The target is a bacterial WYL domain-containing protein.

Target sequence: MNQELLDAVKNRQVICFYYESLHREVEPHVYGVNAKGEEELWGYQTAGQSKSGRVPCWRLFEVSLVENLYLAGRTFPGPRPGFPGNRPPLDTILAEV

Starting nanobody, numbered sequentially along the chain: QVQLVESGGGLVQAGGSLRLSCAASGFTVSLQIMAWYRQAPGKEREWVAAINPGDGSTRYADSVKGRFTISRDNAKNTVYLQMNSLKPEDTAVYYCNVFLEVTRGEYEEYWGQGTQVTVSA

The two are predicted to dock like this:
């Protein structure tokens, strides 16, 4: 369990991190555990890079592959319209906006 | 190139039925969680139904349980929403949705353009 991520979700703090060597700026909405016991982050990527080139969009990240996570130094106002939407199933919710 | 194309919407009287289709290209529908959403005038987009990869287990929003059925045809790479016992409050644009893995452990969201369903009294 990543306490910094859990707090960022609860406090609506924008986070930055690297994923597959690409920099991500994300509004973290849900932190949870899937059926395989893997920790996942459901977030809205607002800036940075992605493998497909699509930004902004909703993304699911495997937390074990998140590197160098830090707070961007700002908050976001709340859940994006349509949240929780088609959030992929998670067996356990650790934090939710 | 990922593409989702909804069709089958139209005008129908209350109590009637419609079947929506979502033709997918660029990925295999049976390997993904596929979902339907809808957006009524002046309201936020809401989730309606989903079908899981593999065994095809399904989930529904409470407002449509027992009336709507999500299914898929793997040979046509197409997902369906069978809508029975339609009510005026089902009037909305219906959207098809998928999350696709773009790199290891990371998924991103794709939407179709939507198809209008109008249910008259």
């Amino acid at each position: 369990m990543n306490q910094e991520l859990l707090d960022a979700v609860k406090n609506r703090q924008v986070i930055c991190f690297y994923y597959e060597s690409l920099h991500r700026e994300v509004e973290p909405h849900v932190y949870g555990v899937n059926a395989k016991g893997e920790e996942e982050l459901w977030g809205y990527q607002t800036a940075g890079q992605s493998k497909s080139g699509r930004v902004p969009c909703w993304r699911l990240f495997e937390v074990s592959l998140v590197e160098n996570l830090y707070l961007a130094g700002r908050t976001f106002p709340g859940p994006r319209p349509g949240f929780p939407g088609n959030r992929p199933p998670l067996d356990t919710i650790l934090a939710e906006v | 190139q990922v593409q989702l194309v909804e069709s089958g919407g139209g005008l129908v009287q209350a109590g009637g039925s419609l079947r929506l289709s979502c033709a997918a290209s660029g990925f295999t529908v049976s390997l993904q969680i596929m979902a339907w959403y809808r957006q009524a005038p002046g309201k936020e987009r809401e989730w309606v139904a989903a079908i899981n990869p593999g065994d095809g287990s399904t989930r529904y929003a409470d407002s449509v349980k027992g009336r709507f059925t999500i299914s898929r045809d793997n040979a046509k790479n197409t997902v369906y929403l069978q809508m029975n016992s339609l009510k005026p409050e089902d009037t909305a644009v219906y959207y098809c949705n998928v999350f696709l893995e773009v790199t290891r452990g990371e998924y991103e969201e794709y939407w179709g353009q939507g198809t209008q369903v109008t249910v008259s009294a």

Every structure and every effect on binding described here is predicted by computation rather than measured.

## Design 1: F99Y and E106L

With F99Y and E106L, predicted binding is much weaker than for the starting nanobody, which remains the parent. In the parent's CDR3 loop, Phe99 rests against target Trp42, Trp58 and Asn86, while Glu106 lies against target Tyr19 and Phe61 and forms salt bridges with Arg24 and Arg59. The variant has no reliable pose, and either substitution could be responsible.

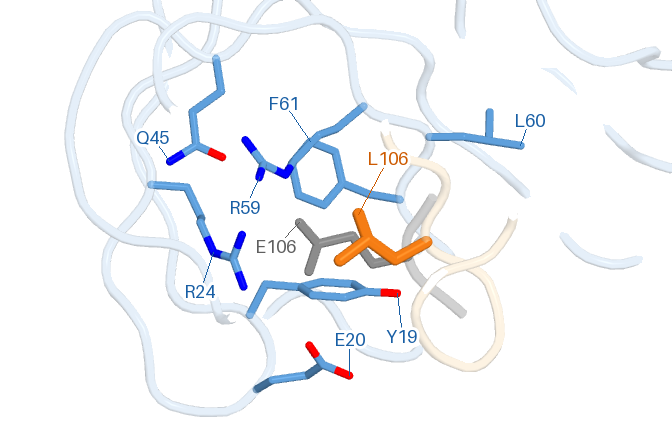
E106L near target Tyr19, Arg24, Arg59 and Phe61, with the old side chain gray, the new one orange and target residues blue. Throughout, dashed lines are the polar contacts of just the one model drawn; the text goes by what most predictions agree on, which may be fewer bonds.

## Design 2: E106V

E106V alone scores far below the parent. No dependable complex emerges, but valine cannot pair with target Arg24 and Arg59 as glutamate does. Losing that charge could also account for the previous result.

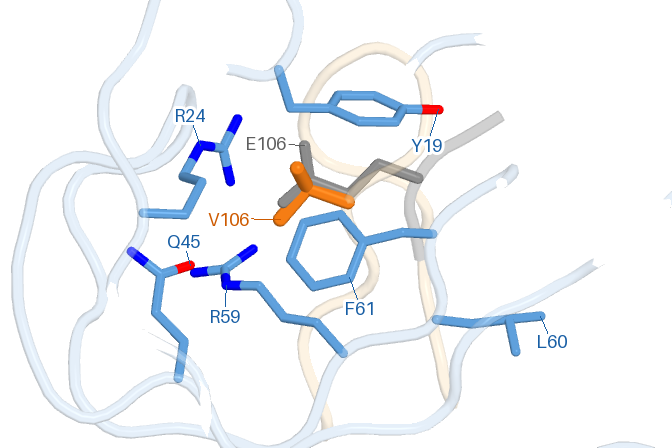
E106V laid onto the parent's pose, near target Arg24 and Arg59.

## Design 3: N97K and E108S

N97K with E108S makes a poorer predicted binder. Binder Asn97 hydrogen-bonds to target Asn86, whereas lysine only grazes Gly82. Binder Glu108 hydrogen-bonds to target Ser52 and pairs with Arg54 and Arg59, whereas the short, neutral serine holds no lasting contact. The pose shifts, and both losses may contribute.

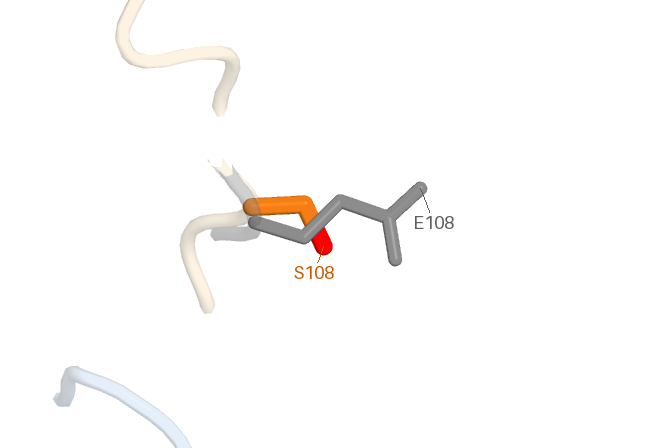
E108S, with the parent laid onto the new pose.

## Design 4: G105S and E108D

Together, G105S and E108D are expected to reduce affinity sharply. The parent's Gly105 makes backbone hydrogen bonds with target Tyr19 and Glu62. Serine may crowd this approach, and aspartate may fall short of the target arginines, but the variant's placement is too uncertain to tell.

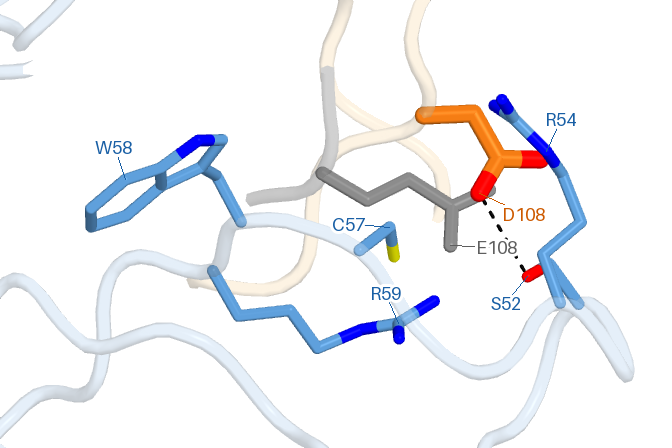
E108D near target Ser52, Arg54 and Arg59.

## Design 5: V102D

Predicted binding is far weaker with V102D. The parent's Val102 only brushes target Lys51 and Arg59, and the variant has no trustworthy pose, so contacts do not explain the loss. Valine may help shape the loop.

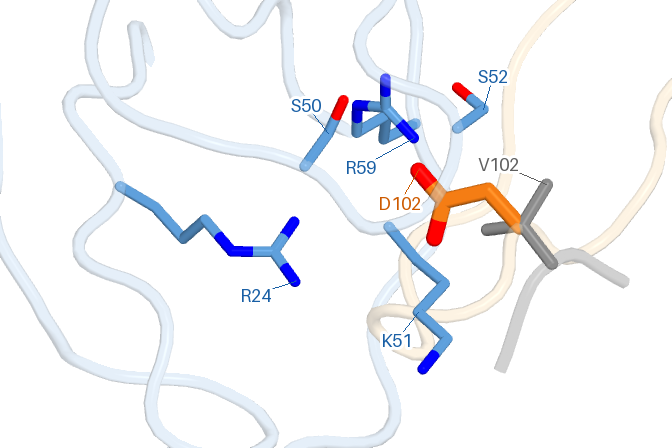
V102D laid onto the parent's pose, near target Lys51 and Arg59.

## Design 6: G105A

G105A gives a much poorer predicted binder. One added methyl group leaves no credible pose, suggesting that the backbone bonds to target Tyr19 and Glu62 depend on glycine's small size or conformational freedom.

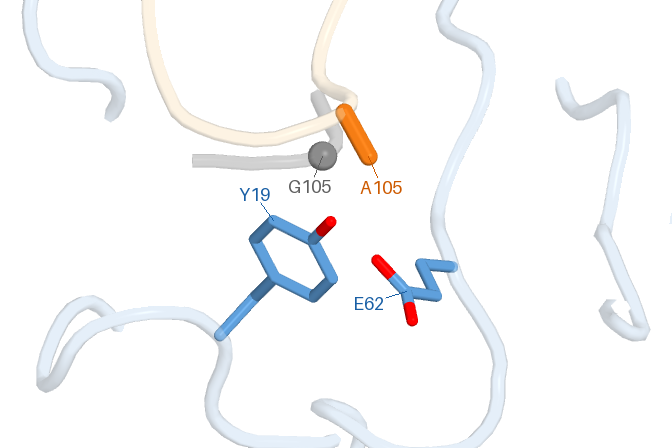
G105A beside target Tyr19 and Glu62.

## Design 7: R104H and G105S

The pair R104H and G105S scores far below the parent. Binder Arg104 normally forms a salt bridge with target Glu20, leans on Leu65 and bonds through its backbone to Tyr19. Histidine is shorter and mostly neutral, though losing the glycine may be enough. The variant cannot be placed reliably.

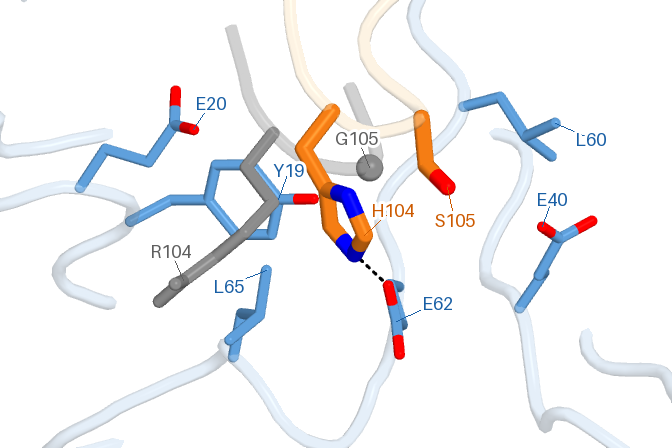
R104H and G105S near target Tyr19, Glu20, Glu62 and Leu65.

## Design 8: F99L and R104K

F99L and R104K weaken predicted binding. Binder Leu99 still meets target Trp42 and Asn86 but loses Trp58, and Lys104, despite its charge, keeps none of arginine's steady contacts. The pose shifts, and binder Gly105 loses its bond to target Glu62. The two substitutions' effects cannot be separated.

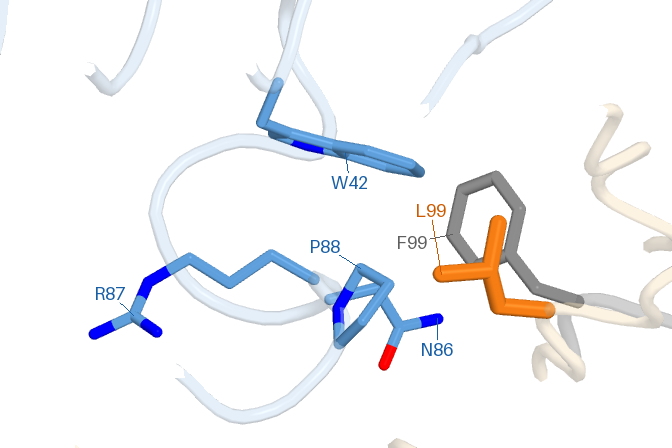
F99L near target Trp42 and Asn86, with the parent laid onto the new pose.

## Design 9: R59L and E108P

A large drop in affinity is expected from R59L with E108P. The binder's own Arg59, in CDR2, hardly reaches target Asn86 in the parent. Proline removes Glu108's salt bridges and constrains the backbone, making it the likelier cause, though no convincing pose supports this inference.

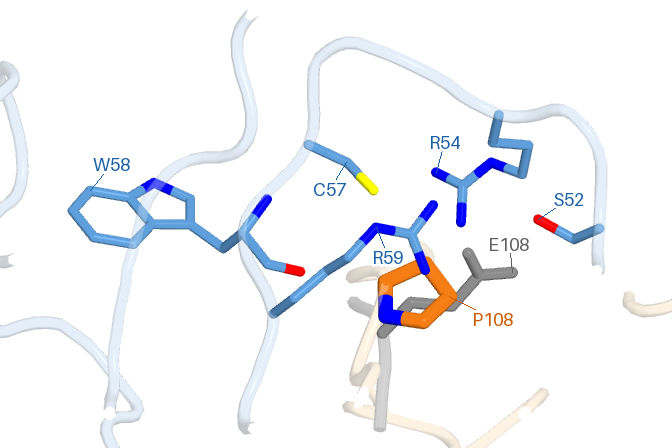
E108P laid onto the parent's pose, near target Ser52, Arg54 and Arg59.

## Design 10: E101M and E109Q

With E101M and E109Q, predicted binding is much stronger, and this design becomes the parent. Binder position 101 has no stable target contact before or after. Glu109 lies against target Trp58 and makes backbone hydrogen bonds with Arg54 and Trp58; Gln109 instead rests on Trp42 and hydrogen-bonds to the backbone of Asn86.

The pose shifts, changing the framework contacts: binder Tyr37 bonds to the backbone of target Arg87, binder Arg45 meets target Gly85, and binder Trp47 meets target Pro89. Binder Ala35 and Asn97 release target Asn86. Glutamine can donate a side-chain hydrogen bond where glutamate cannot, which may favor this arrangement, but neither substitution can be credited alone.

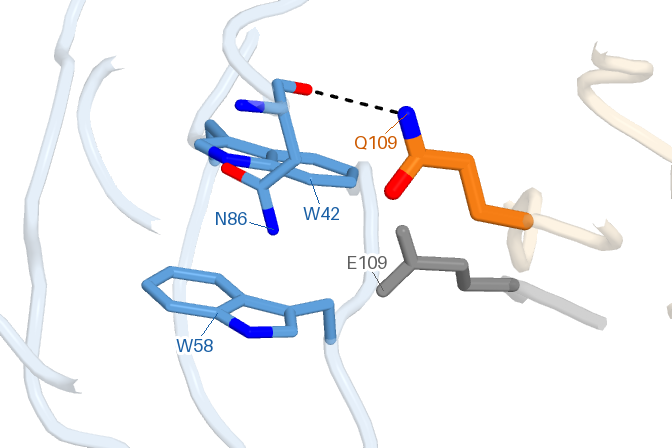
E109Q among target Trp42, Trp58 and Asn86.

## Design 11: Q109L

Q109L scores far below the new parent. Leucine returns to the earlier contacts with target Arg54 and Trp58, while binder Arg45 loses target Gly85, and binder Trp47 and Arg59 lose target Pro89. The glutamine amide's bond to target Asn86 may therefore help seat the wider interface.

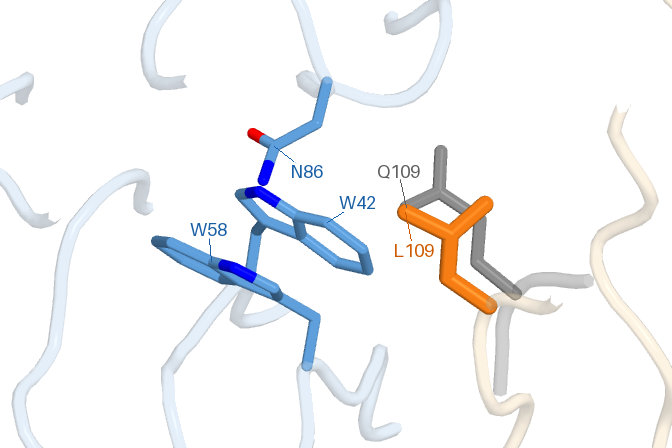
Q109L among target Trp42, Trp58 and Asn86.

## Design 12: R104L

R104L is expected to reduce affinity greatly. Leucine preserves the backbone bond to target Tyr19 and the packing against Leu65, but not the salt bridge to Glu20. That charge pair appears to be central to arginine's contribution.

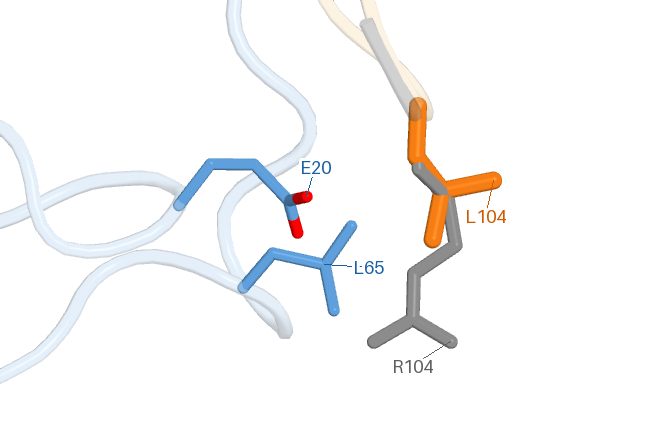
R104L beside target Glu20 and Leu65.

## Design 13: E108S and Q109L

Combining E108S and Q109L yields a far poorer predicted binder. It adopts a different pose, in which Ser108 merely skims target Arg54, without glutamate's salt bridges. Leu109 trades glutamine's hold on target Trp42 and Asn86 for glancing contacts with Pro81, Gly82 and Asn86.

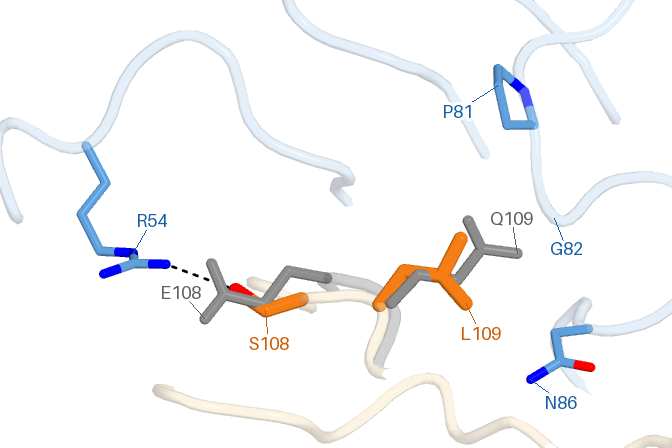
E108S and Q109L near target Arg54, Pro81, Gly82 and Asn86, with the parent laid onto the new pose.

## Design 14: Y107Q and E108D

Predicted binding falls steeply with Y107Q and E108D, and the pose is unresolved. The parent's Tyr107 lies against target Leu60 and pairs with its backbone. Both designs carrying Asp108 fare badly, hinting that reach matters alongside charge, but neither isolates it.

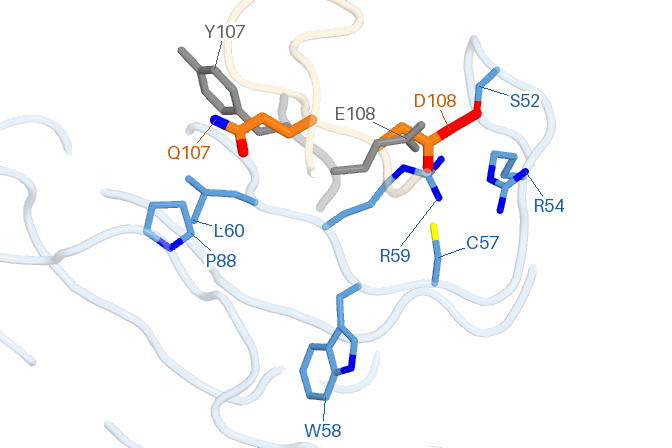
Y107Q and E108D near target Arg54, Arg59 and Leu60.

## Design 15: E106R

E106R makes predicted binding much weaker. Probably repelled by target Arg24 and Arg59, the new arginine instead pairs with Glu20 and touches Lys51. The pose shifts, and binder Tyr37, Arg45 and Trp47 lose the contacts gained in design 10. New contacts with target Gly85 and Asn86 evidently do not compensate.

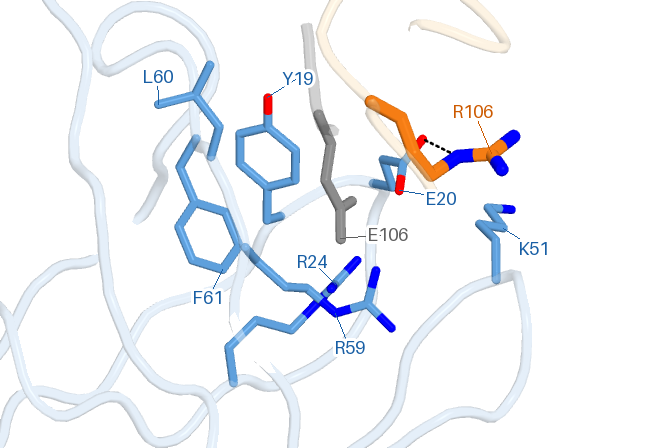
E106R near target Glu20, Arg24, Lys51 and Arg59.

## Design 16: T103E and G105V

T103E with G105V scores far below the parent and gives no reliable complex. Binder Thr103 sits against target Tyr19, Glu20 and Lys51, so a glutamate there might be repelled by Glu20. Valine at binder position 105, where even alanine is poorly tolerated, could explain the loss by itself.

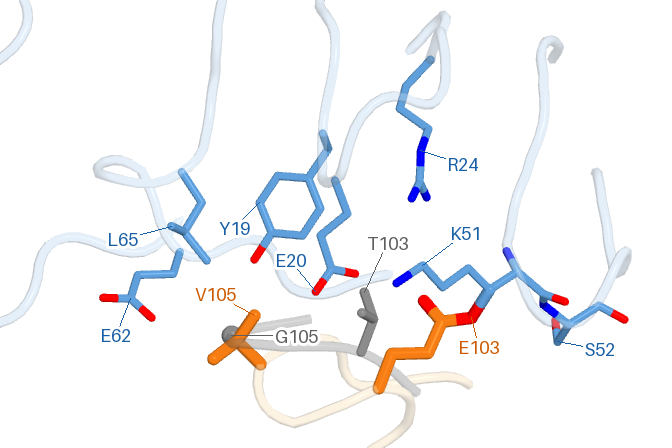
T103E and G105V near target Tyr19, Glu20, Lys51 and Glu62.

## Design 17: Q109M

The Q109M design is a poorer predicted binder. Like leucine, methionine exchanges the contacts with target Trp42 and Asn86 for those with Arg54 and Trp58. It also reaches target Pro84, which may partly explain why it costs less than leucine.

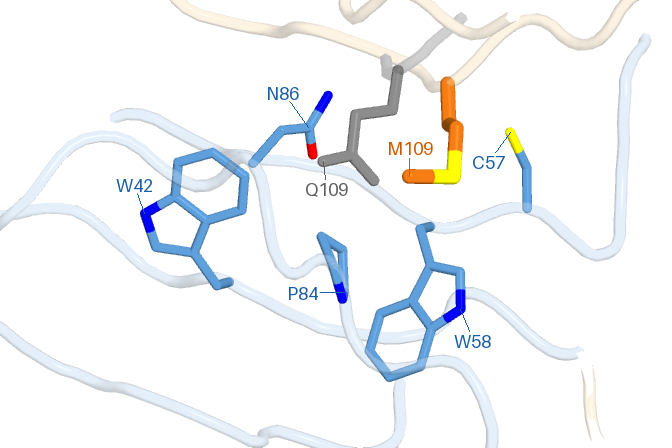
Q109M near target Trp42, Trp58, Pro84 and Asn86.

## Design 18: Y107R

Y107R is expected to enhance affinity and is carried forward. Arginine keeps tyrosine's backbone bond and packing with target Leu60, so an aromatic ring seems unnecessary. Binder Thr103 loses its contact with target Tyr19, and no new interaction explains the gain.

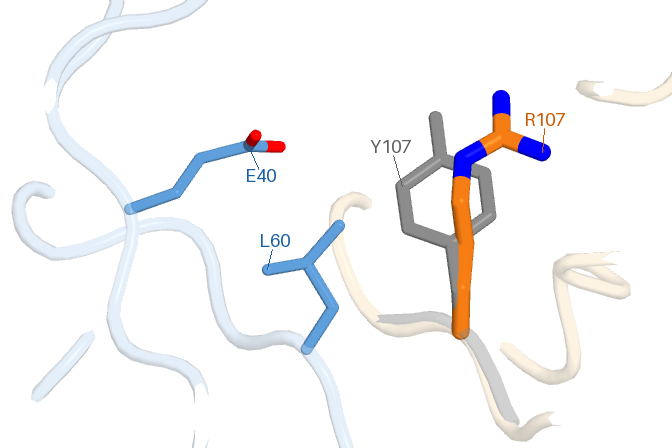
Y107R near target Glu40 and Leu60.

## The resulting nanobody

Design 18 is the best overall, carrying E101M, Y107R and E109Q. Its modelled interface is confident, and its predicted binding is much stronger than that of the starting nanobody.

Final sequence: QVQLVESGGGLVQAGGSLRLSCAASGFTVSLQIMAWYRQAPGKEREWVAAINPGDGSTRYADSVKGRFTISRDNAKNTVYLQMNSLKPEDTAVYYCNVFLMVTRGEREQYWGQGTQVTVSA

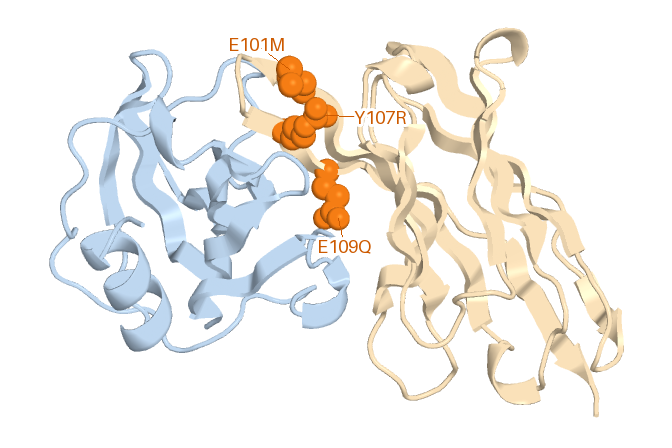
The final complex, with the target pale blue, the binder pale orange and the side chains that differ from the start as orange spheres.

## What the target wants

The predictions favor a CDR3 that combines backbone hydrogen bonds with matched charges. Single substitutions support arginine at 104 for target Glu20, glycine at 105 beside target Tyr19 and Glu62, and glutamate at 106 for target Arg24 and Arg59. Glutamate at 108, facing target Ser52, Arg54 and Arg59, also appears preferred, although it is never changed alone. At 107, arginine outperforms tyrosine beside target Leu60.

At binder position 109, the predictions favor glutamine, which reaches target Trp42 and Asn86 and is tested only alongside Met101. In the final model, binder Phe99 lies against target Trp42, Pro88 and Pro89. Binder Tyr37, Arg45, Trp47, Ala50, Arg59 and Trp111 cover the target stretch from Gly85 to Asp91, though their individual importance is untested.

The predictions argue against adding a side chain at binder position 105, removing the charge at 104 or 106, reversing it at 106, and placing aspartate at 102 or leucine or methionine at 109.